Researcher: The target is a response regulatory domain-containing protein, with this sequence: MRSLKVLILEDNPFQLMVLHQMLNAFRIFDVLTAESVDCARESLLRRGAIDVAICDLYMEGASGQELIRELALERKAAALIILSAAAPPVVERAARVARSQGLRVLGCLSKPVTIGALGQLLGAFELQQISADGANAD

The starting minibinder is: GLTKEEAERKLEKMLRNLYEFIEQFIQLLKELEEEADKEEEEAESEEEREEAEELLKIIRRLFKKALEFMKRQAKEIEEFAKNN

In silico complex, binder last:
Amino acid sequence: MRSLKVLILEDNPFQLMVLHQMLNAFRIFDVLTAESVDCARESLLRRGAIDVAICDLYMEGASGQELIRELALERKAAALIILSAAAPPVVERAARVARSQGLRVLGCLSKPVTIGALGQLLGAFELQQISADGANAD
Amino acid sequence: GLTKEEAERKLEKMLRNLYEFIEQFIQLLKELEEEADKEEEEAESEEEREEAEELLKIIRRLFKKALEFMKRQAKEIEEFAKNN
């Protein structure tokens, strides 16, 4: 599998470790981790655009929606996965907002995350990316 | 310098983070158990054994890293207590 560049925004460092190891199991090694929106901004400034962002929607003190909005407006991510323990209506609203801003939402992952669910979303991205590059470049 | 209130909020956050991790770790163990059950119900295959072994490697790595991280966090809390 070709290497994707993935950013994970999650303020729980244990959860960051879990997601990072899951990505490594899919042979994705170009992983940027951030425990805060400010850290994520800094990483994006240094490393440029990414393929997939995995953003925890509910974080203490800050909302992942801030980063999601910036990713959409500045076209810094090709796709988004929303990570959340939040109730379905909150997650659905966040996804709707991201899509209305032009960001492709691959799906949502409930905590605790399963390796199978993550793999399905990443697989869908690869298939869509191959066929959609021309359409999304408009 | 952290204040007492800041140290207490950090401790609460660490405990919530730890509980979330425990739930996540239990889910990974359930996935491993399900993979093992599939092997028993179906004709055993080398591919199914390899998938279970890979998941076990992930779990062992996560457990080791989590223990190391918890040790560092406990030490950080101890330092906060000394300074407050």

Modeller: All structures and binding effects here are computed predictions, not experimental measurements.

Researcher: Is the F25M variant, altered in the binder's first helix, a stronger binder than the starting design?

Modeller: Yes, it is predicted to be stronger. Neither phenylalanine nor methionine makes steady contact with the target, so the contacts don't explain the gain. This variant becomes the template, the design that further replacements build on.

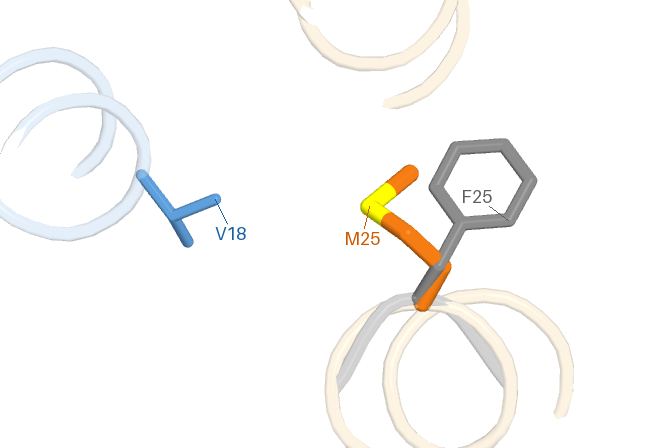
F25M near target V18, with the old side chain gray, the new one orange and the target's residues blue. These views use one predicted model apiece and draw its polar contacts as dashes; the text counts only contacts that most of the models share.

Researcher: Should the combination of F21G in the first helix with K65N and Q73Y in the second be avoided?

Modeller: No, it boosts predicted binding greatly, and all three enter the template. Binder F21 lay against target F14 and V18, whereas glycine only grazes F14. Binder N65 gives up lysine's contact with target M17 but hydrogen-bonds to Q21, and binder Y73 finds a new contact in target P13. Binder M25 now reaches target F14, so removing the ring may let the helices settle differently, though no replacement can be credited alone.

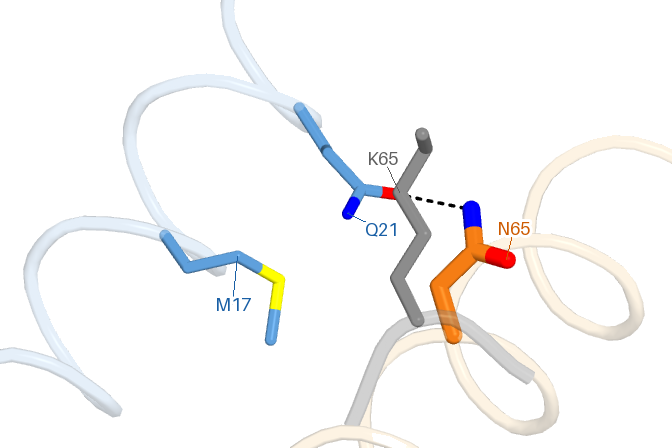
K65N with target M17 and Q21.

Researcher: Should I expect Q24H in the first helix, with L62I and A66L in the second, to leave binding intact or change it?

Modeller: Expect a change for the better; all three join the template. Binder H24 keeps glutamine's hydrogen bonds to target Q15 and the V113 backbone. Binder position 62 trades target V18 and M22 for A25, retaining Q21. Binder A66 touched target F14, while leucine spans M17, V18 and Q21, plausibly filling more space along the target's helix.

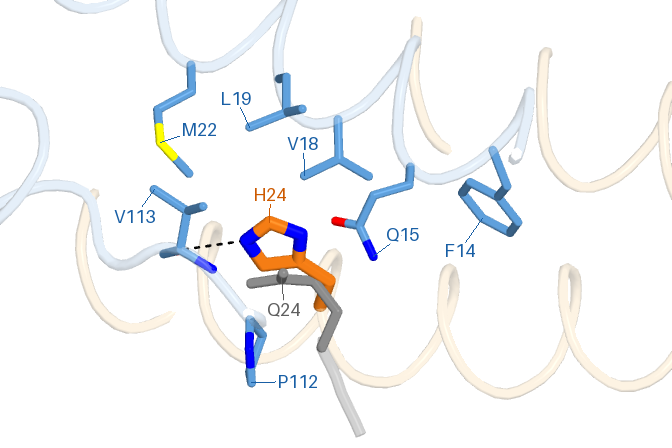
Q24H among target residues including Q15, V18, P112 and V113.

Researcher: Does binding survive E51D, L66I and F69W, all in the second helix, intact?

Modeller: No, predicted binding weakens sharply, so the template stays. Binder I66 loses target M17 and V18 while picking up F14. Binder W69 meets the same target residues as phenylalanine, P13, F14 and M17, and binder D51 loses only a faint contact with target R27. Isoleucine's branching or tryptophan's bulk may fit poorly.

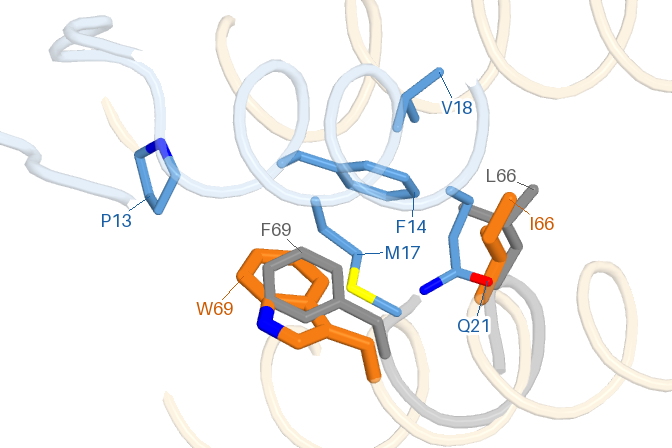
F69W and L66I with target P13, F14, M17, V18 and Q21.

Researcher: Imagine a binder that differs from the template only by E31D, in the first helix. How would its affinity compare?

Modeller: Predicted affinity is roughly unchanged, and the template keeps E31. The shorter aspartate still touches target I115 but loses the hydrogen bond to its backbone and the contact with target T114. Those interactions seem dispensable.

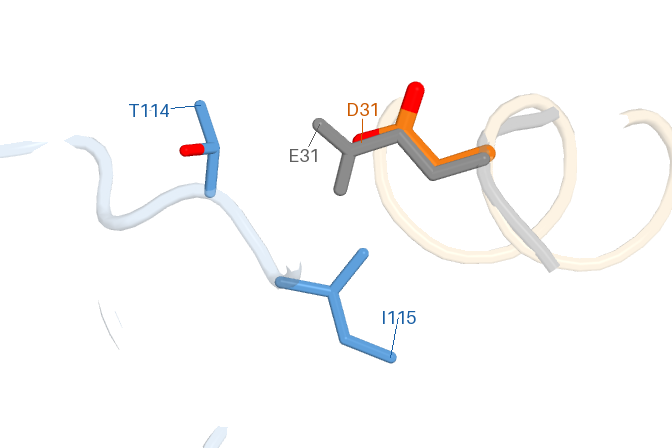
E31D with target T114 and I115.

Researcher: Is the E20V variant, also in the first helix, a stronger binder than the template?

Modeller: No, it is modelled as equivalent and isn't kept. Glutamate only skims target N12 and Q15, while valine rests against Q15. Neither the charge nor the added packing appears to matter much.

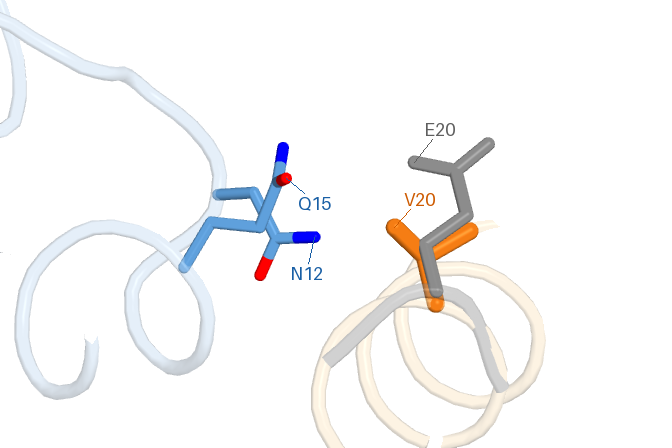
E20V with target N12 and Q15.

Researcher: Should I avoid combining L18V and E20T in the first helix with E54W in the second?

Modeller: Yes, computed binding drops, and the template stands. Binder V18 still meets target F14, but binder I22 loses that contact. Binder T20 stays as loosely engaged as glutamate, while binder W54 turns a glancing contact into packing against target A25 and R27. A poorer fit around target F14 may outweigh that addition.

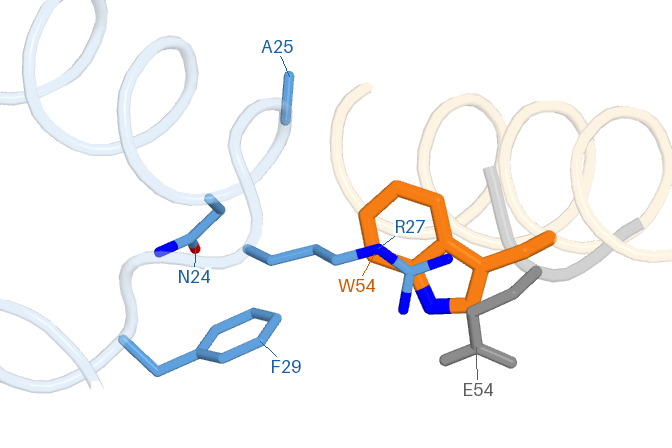
E54W with target N24, A25, R27 and F29.

Researcher: Should I expect N17D and L28V in the first helix, plus E54K, to leave binding intact or change it?

Modeller: They are predicted to leave it intact and aren't carried forward. Binder D17 stays against target N12 without asparagine's hydrogen bond. Binder V28 preserves leucine's hydrophobic contacts with target V18, M22 and I115, and binder position 54 still hardly reaches target R27. New salt bridges, from binder R16 and E51 to target E60 and R27 respectively, bring no net gain.

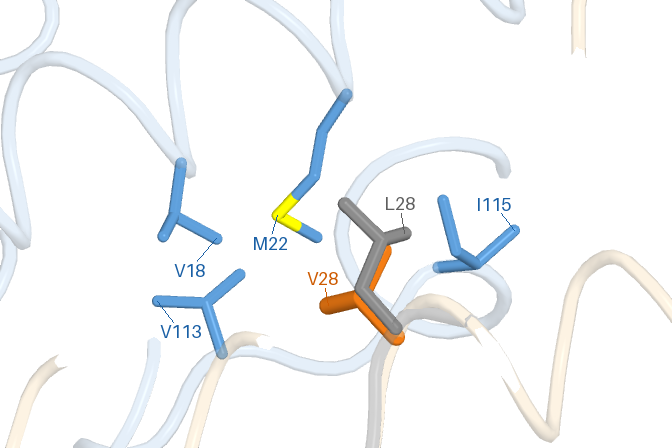
L28V with target V18, M22, V113 and I115.

Researcher: Does binding survive L28D together with the second-helix replacements L55F and Y73L?

Modeller: No, it is predicted to weaken severely, and none is kept. The variant can't be placed reliably on the target, so its contacts are unknown. In the template, L28 sits among target V18, M22 and I115, where a charge would probably be costly. However, binder Y73, which covered target P13, and binder L55, which brushed target R27, change too.

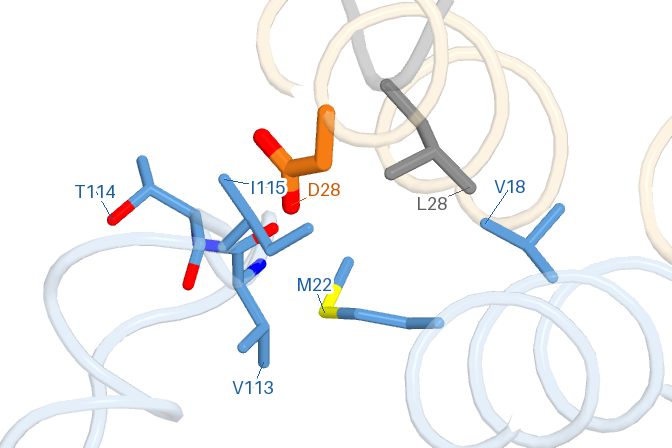
L28D laid onto the template's pose, near target V18, M22 and I115.

Researcher: Imagine the template with only N17S, I62L and F69W. How would its affinity compare?

Modeller: Its computed affinity is much lower, so the template holds. Binder S17 loses the hydrogen bond and packing with target N12, and binder L62 loses target A25. Binder W69 keeps phenylalanine's partners, yet binder L18 and I22 both leave target F14. F69W now features in two large losses, which casts suspicion on it without isolating it.

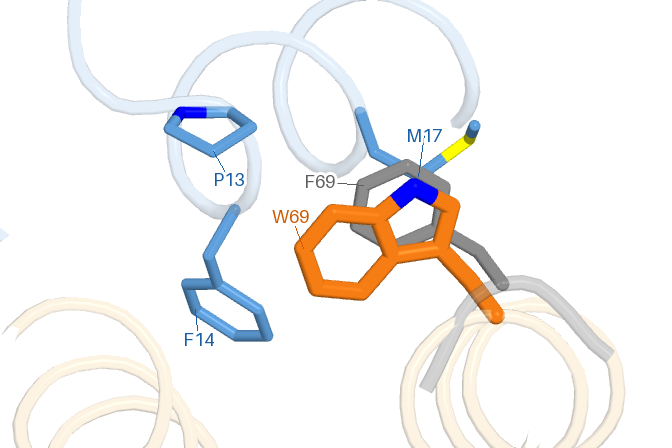
F69W with target P13, F14 and M17.

Researcher: Is the L18I variant a stronger binder than the template?

Modeller: No, it is predicted to be weaker, so leucine stays. Isoleucine still touches target F14, but binder I22 loses that ring, and binder L66 loses target M17 and V18, despite new contacts elsewhere. Like valine in round seven, isoleucine branches close to the backbone, which may disturb the surrounding packing.

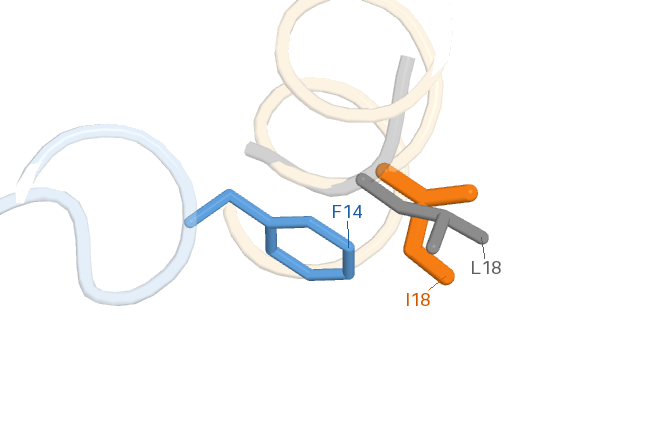
L18I with target F14.

Researcher: Should E20R and E31K, with R61A in the second helix, be avoided?

Modeller: Not necessarily; the set is neutral in the predictions, though not adopted. Binder R20 forms salt bridges with the acidic target residues D11 and E60. Binder K31 hydrogen-bonds to the target backbone at P112 instead of I115, and binder position 61 remains marginal. The binder also shifts, and its H24 loses the hydrogen bond to target Q15, so gains and losses may cancel.

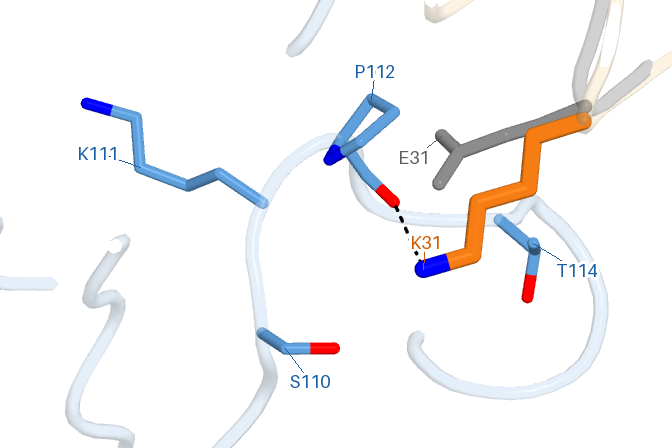
E31K with target S110, K111, P112 and T114, the old binder laid onto the new pose.

Researcher: Should I expect I22V in the first helix, with E31Q and E51D, to change binding?

Modeller: Expect it to stay intact, with no change of template. Binder V22 still meets target F14, and binder position 51 remains at the fringe of target R27. Binder Q31 keeps the hydrogen bond to the backbone of target I115, an interaction that needs no charge.

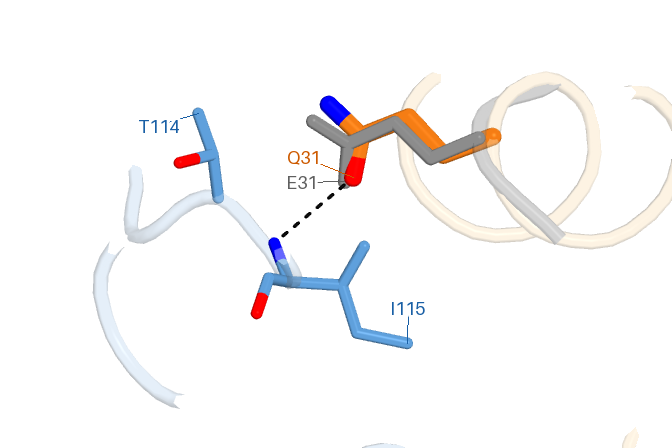
E31Q with target T114 and I115.

Researcher: Does binding survive E51F intact?

Modeller: Yes, predicted binding is intact, and the template keeps E51. Phenylalanine lies against target R27, which glutamate scarcely reached, but extra packing at this edge seems to be worth little.

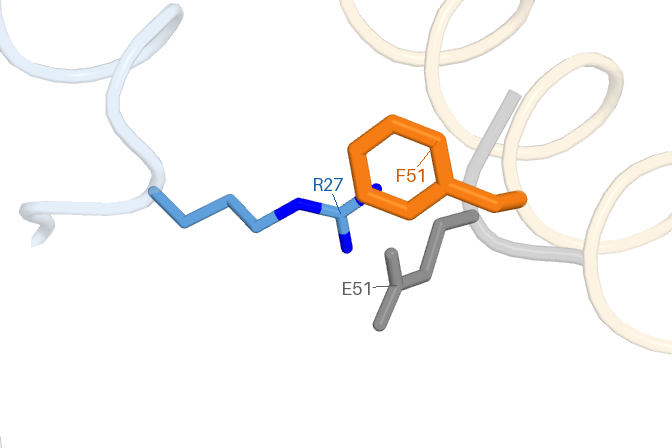
E51F with target R27.

Researcher: Imagine a version with R9K in the first helix, plus E51D and L66N. How would its affinity compare?

Modeller: Modelled affinity is far below the template's, so it is set aside. Binder position 9 has no steady target contact either way, and E51D was tolerated in round thirteen, leaving L66N the likeliest cause. The polar asparagine only grazes target M17, V18 and Q21, which leucine covered, and neighbouring binder residues I62 and N65 also lose packing.

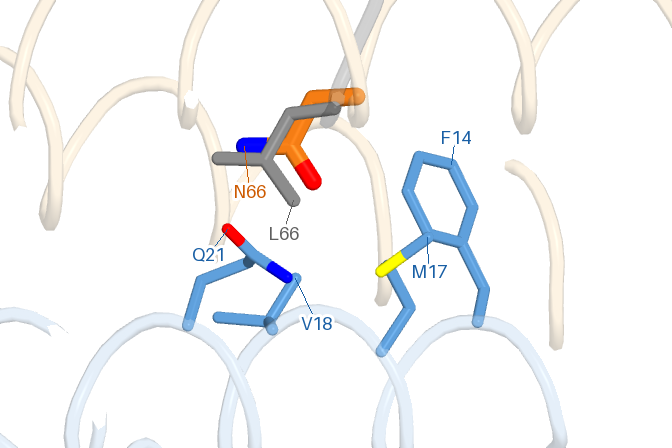
L66N with target F14, M17, V18 and Q21.

Researcher: Does K13F in the first helix, with I62F and F69Q, make a stronger binder?

Modeller: No, the prediction is a much weaker one, and the template stays. Binder F13 touches target D11 and E60 but cannot form lysine's salt bridge to D11. Binder F62 trades target A25 for M17 and V18, and binder Q69 loses target P13 and F14. Binder I22 and M25 also leave target F14, so poorer packing around that ring may contribute.

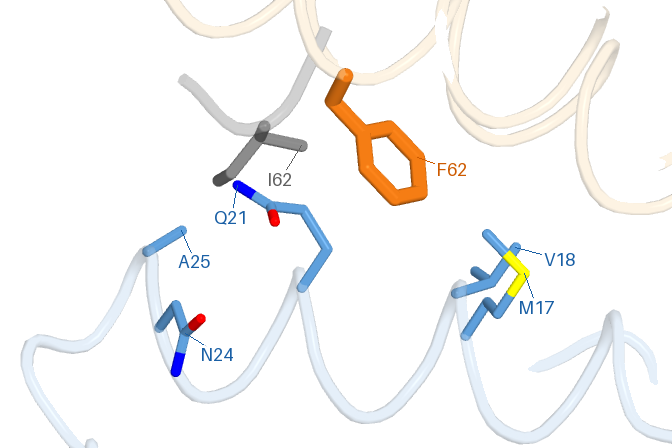
I62F with target M17, V18, Q21, N24 and A25.

Researcher: Should Q27V in the first helix, with I58N and I62Y in the second, be avoided?

Modeller: Yes, together they cut predicted binding steeply and aren't kept. Binder V27 touches target P112 but cannot make glutamine's hydrogen bond to the target V113 backbone. Binder N58 loses target R27, and binder Y62 keeps target A25 but loses Q21. As in the previous round, a ring at binder position 62 may be too bulky, though neither round isolates it.

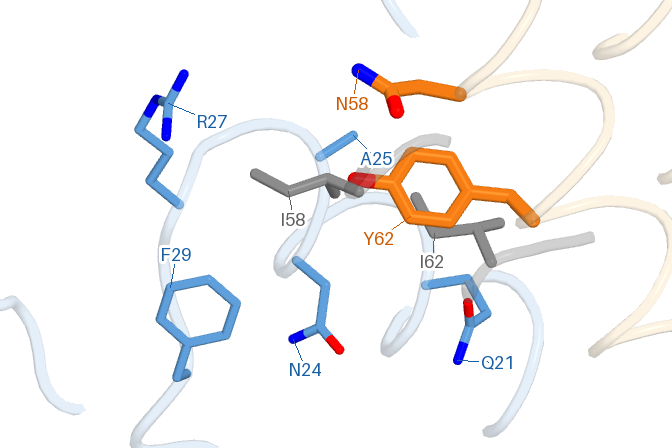
I62Y and I58N with target Q21, N24, A25, R27 and F29.

Researcher: Which design is best overall?

Modeller: The template from round three, carrying F21G, Q24H, F25M, L62I, K65N, A66L and Q73Y. It is predicted to bind far better than the start, with a confidently modelled interface. Its sequence is: GLTKEEAERKLEKMLRNLYEGIEHMIQLLKELEEEADKEEEEAESEEEREEAEELLKIIRRIFKNLLEFMKRYAKEIEEFAKNN

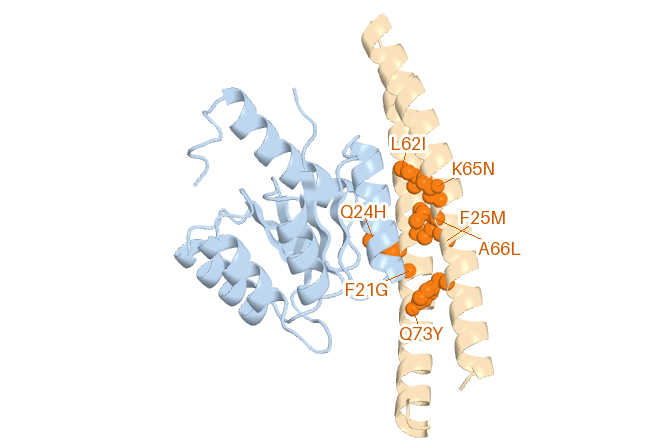
The final complex, with the target pale blue, the binder pale orange and side chains that differ from the start as orange spheres.

Researcher: What does this target want from a binder?

Modeller: The predictions favor a close hydrophobic fit around target F14, supplied by binder L18, I22, M25, F69 and M70, with glycine at binder position 21. They also favor aliphatic side chains nearby: binder L66 over target M17 and V18, binder I62 against target Q21 and A25, and leucine or valine at binder position 28 against target V18, M22 and I115.

Around that core, the favored design has hydrogen bonds from binder N17, H24, Q27 and N65 to target N12, Q15, the V113 backbone and Q21 respectively, and a salt bridge from binder K13 to target D11. Binder positions 20, 31 and 51 tolerate varied side chains.

The predictions disfavor L18I on its own. On the less certain evidence of combined replacements, they also argue against polar side chains at binder positions 28, 66 and 69, isoleucine at 66, tryptophan at 69 and aromatic rings at 62.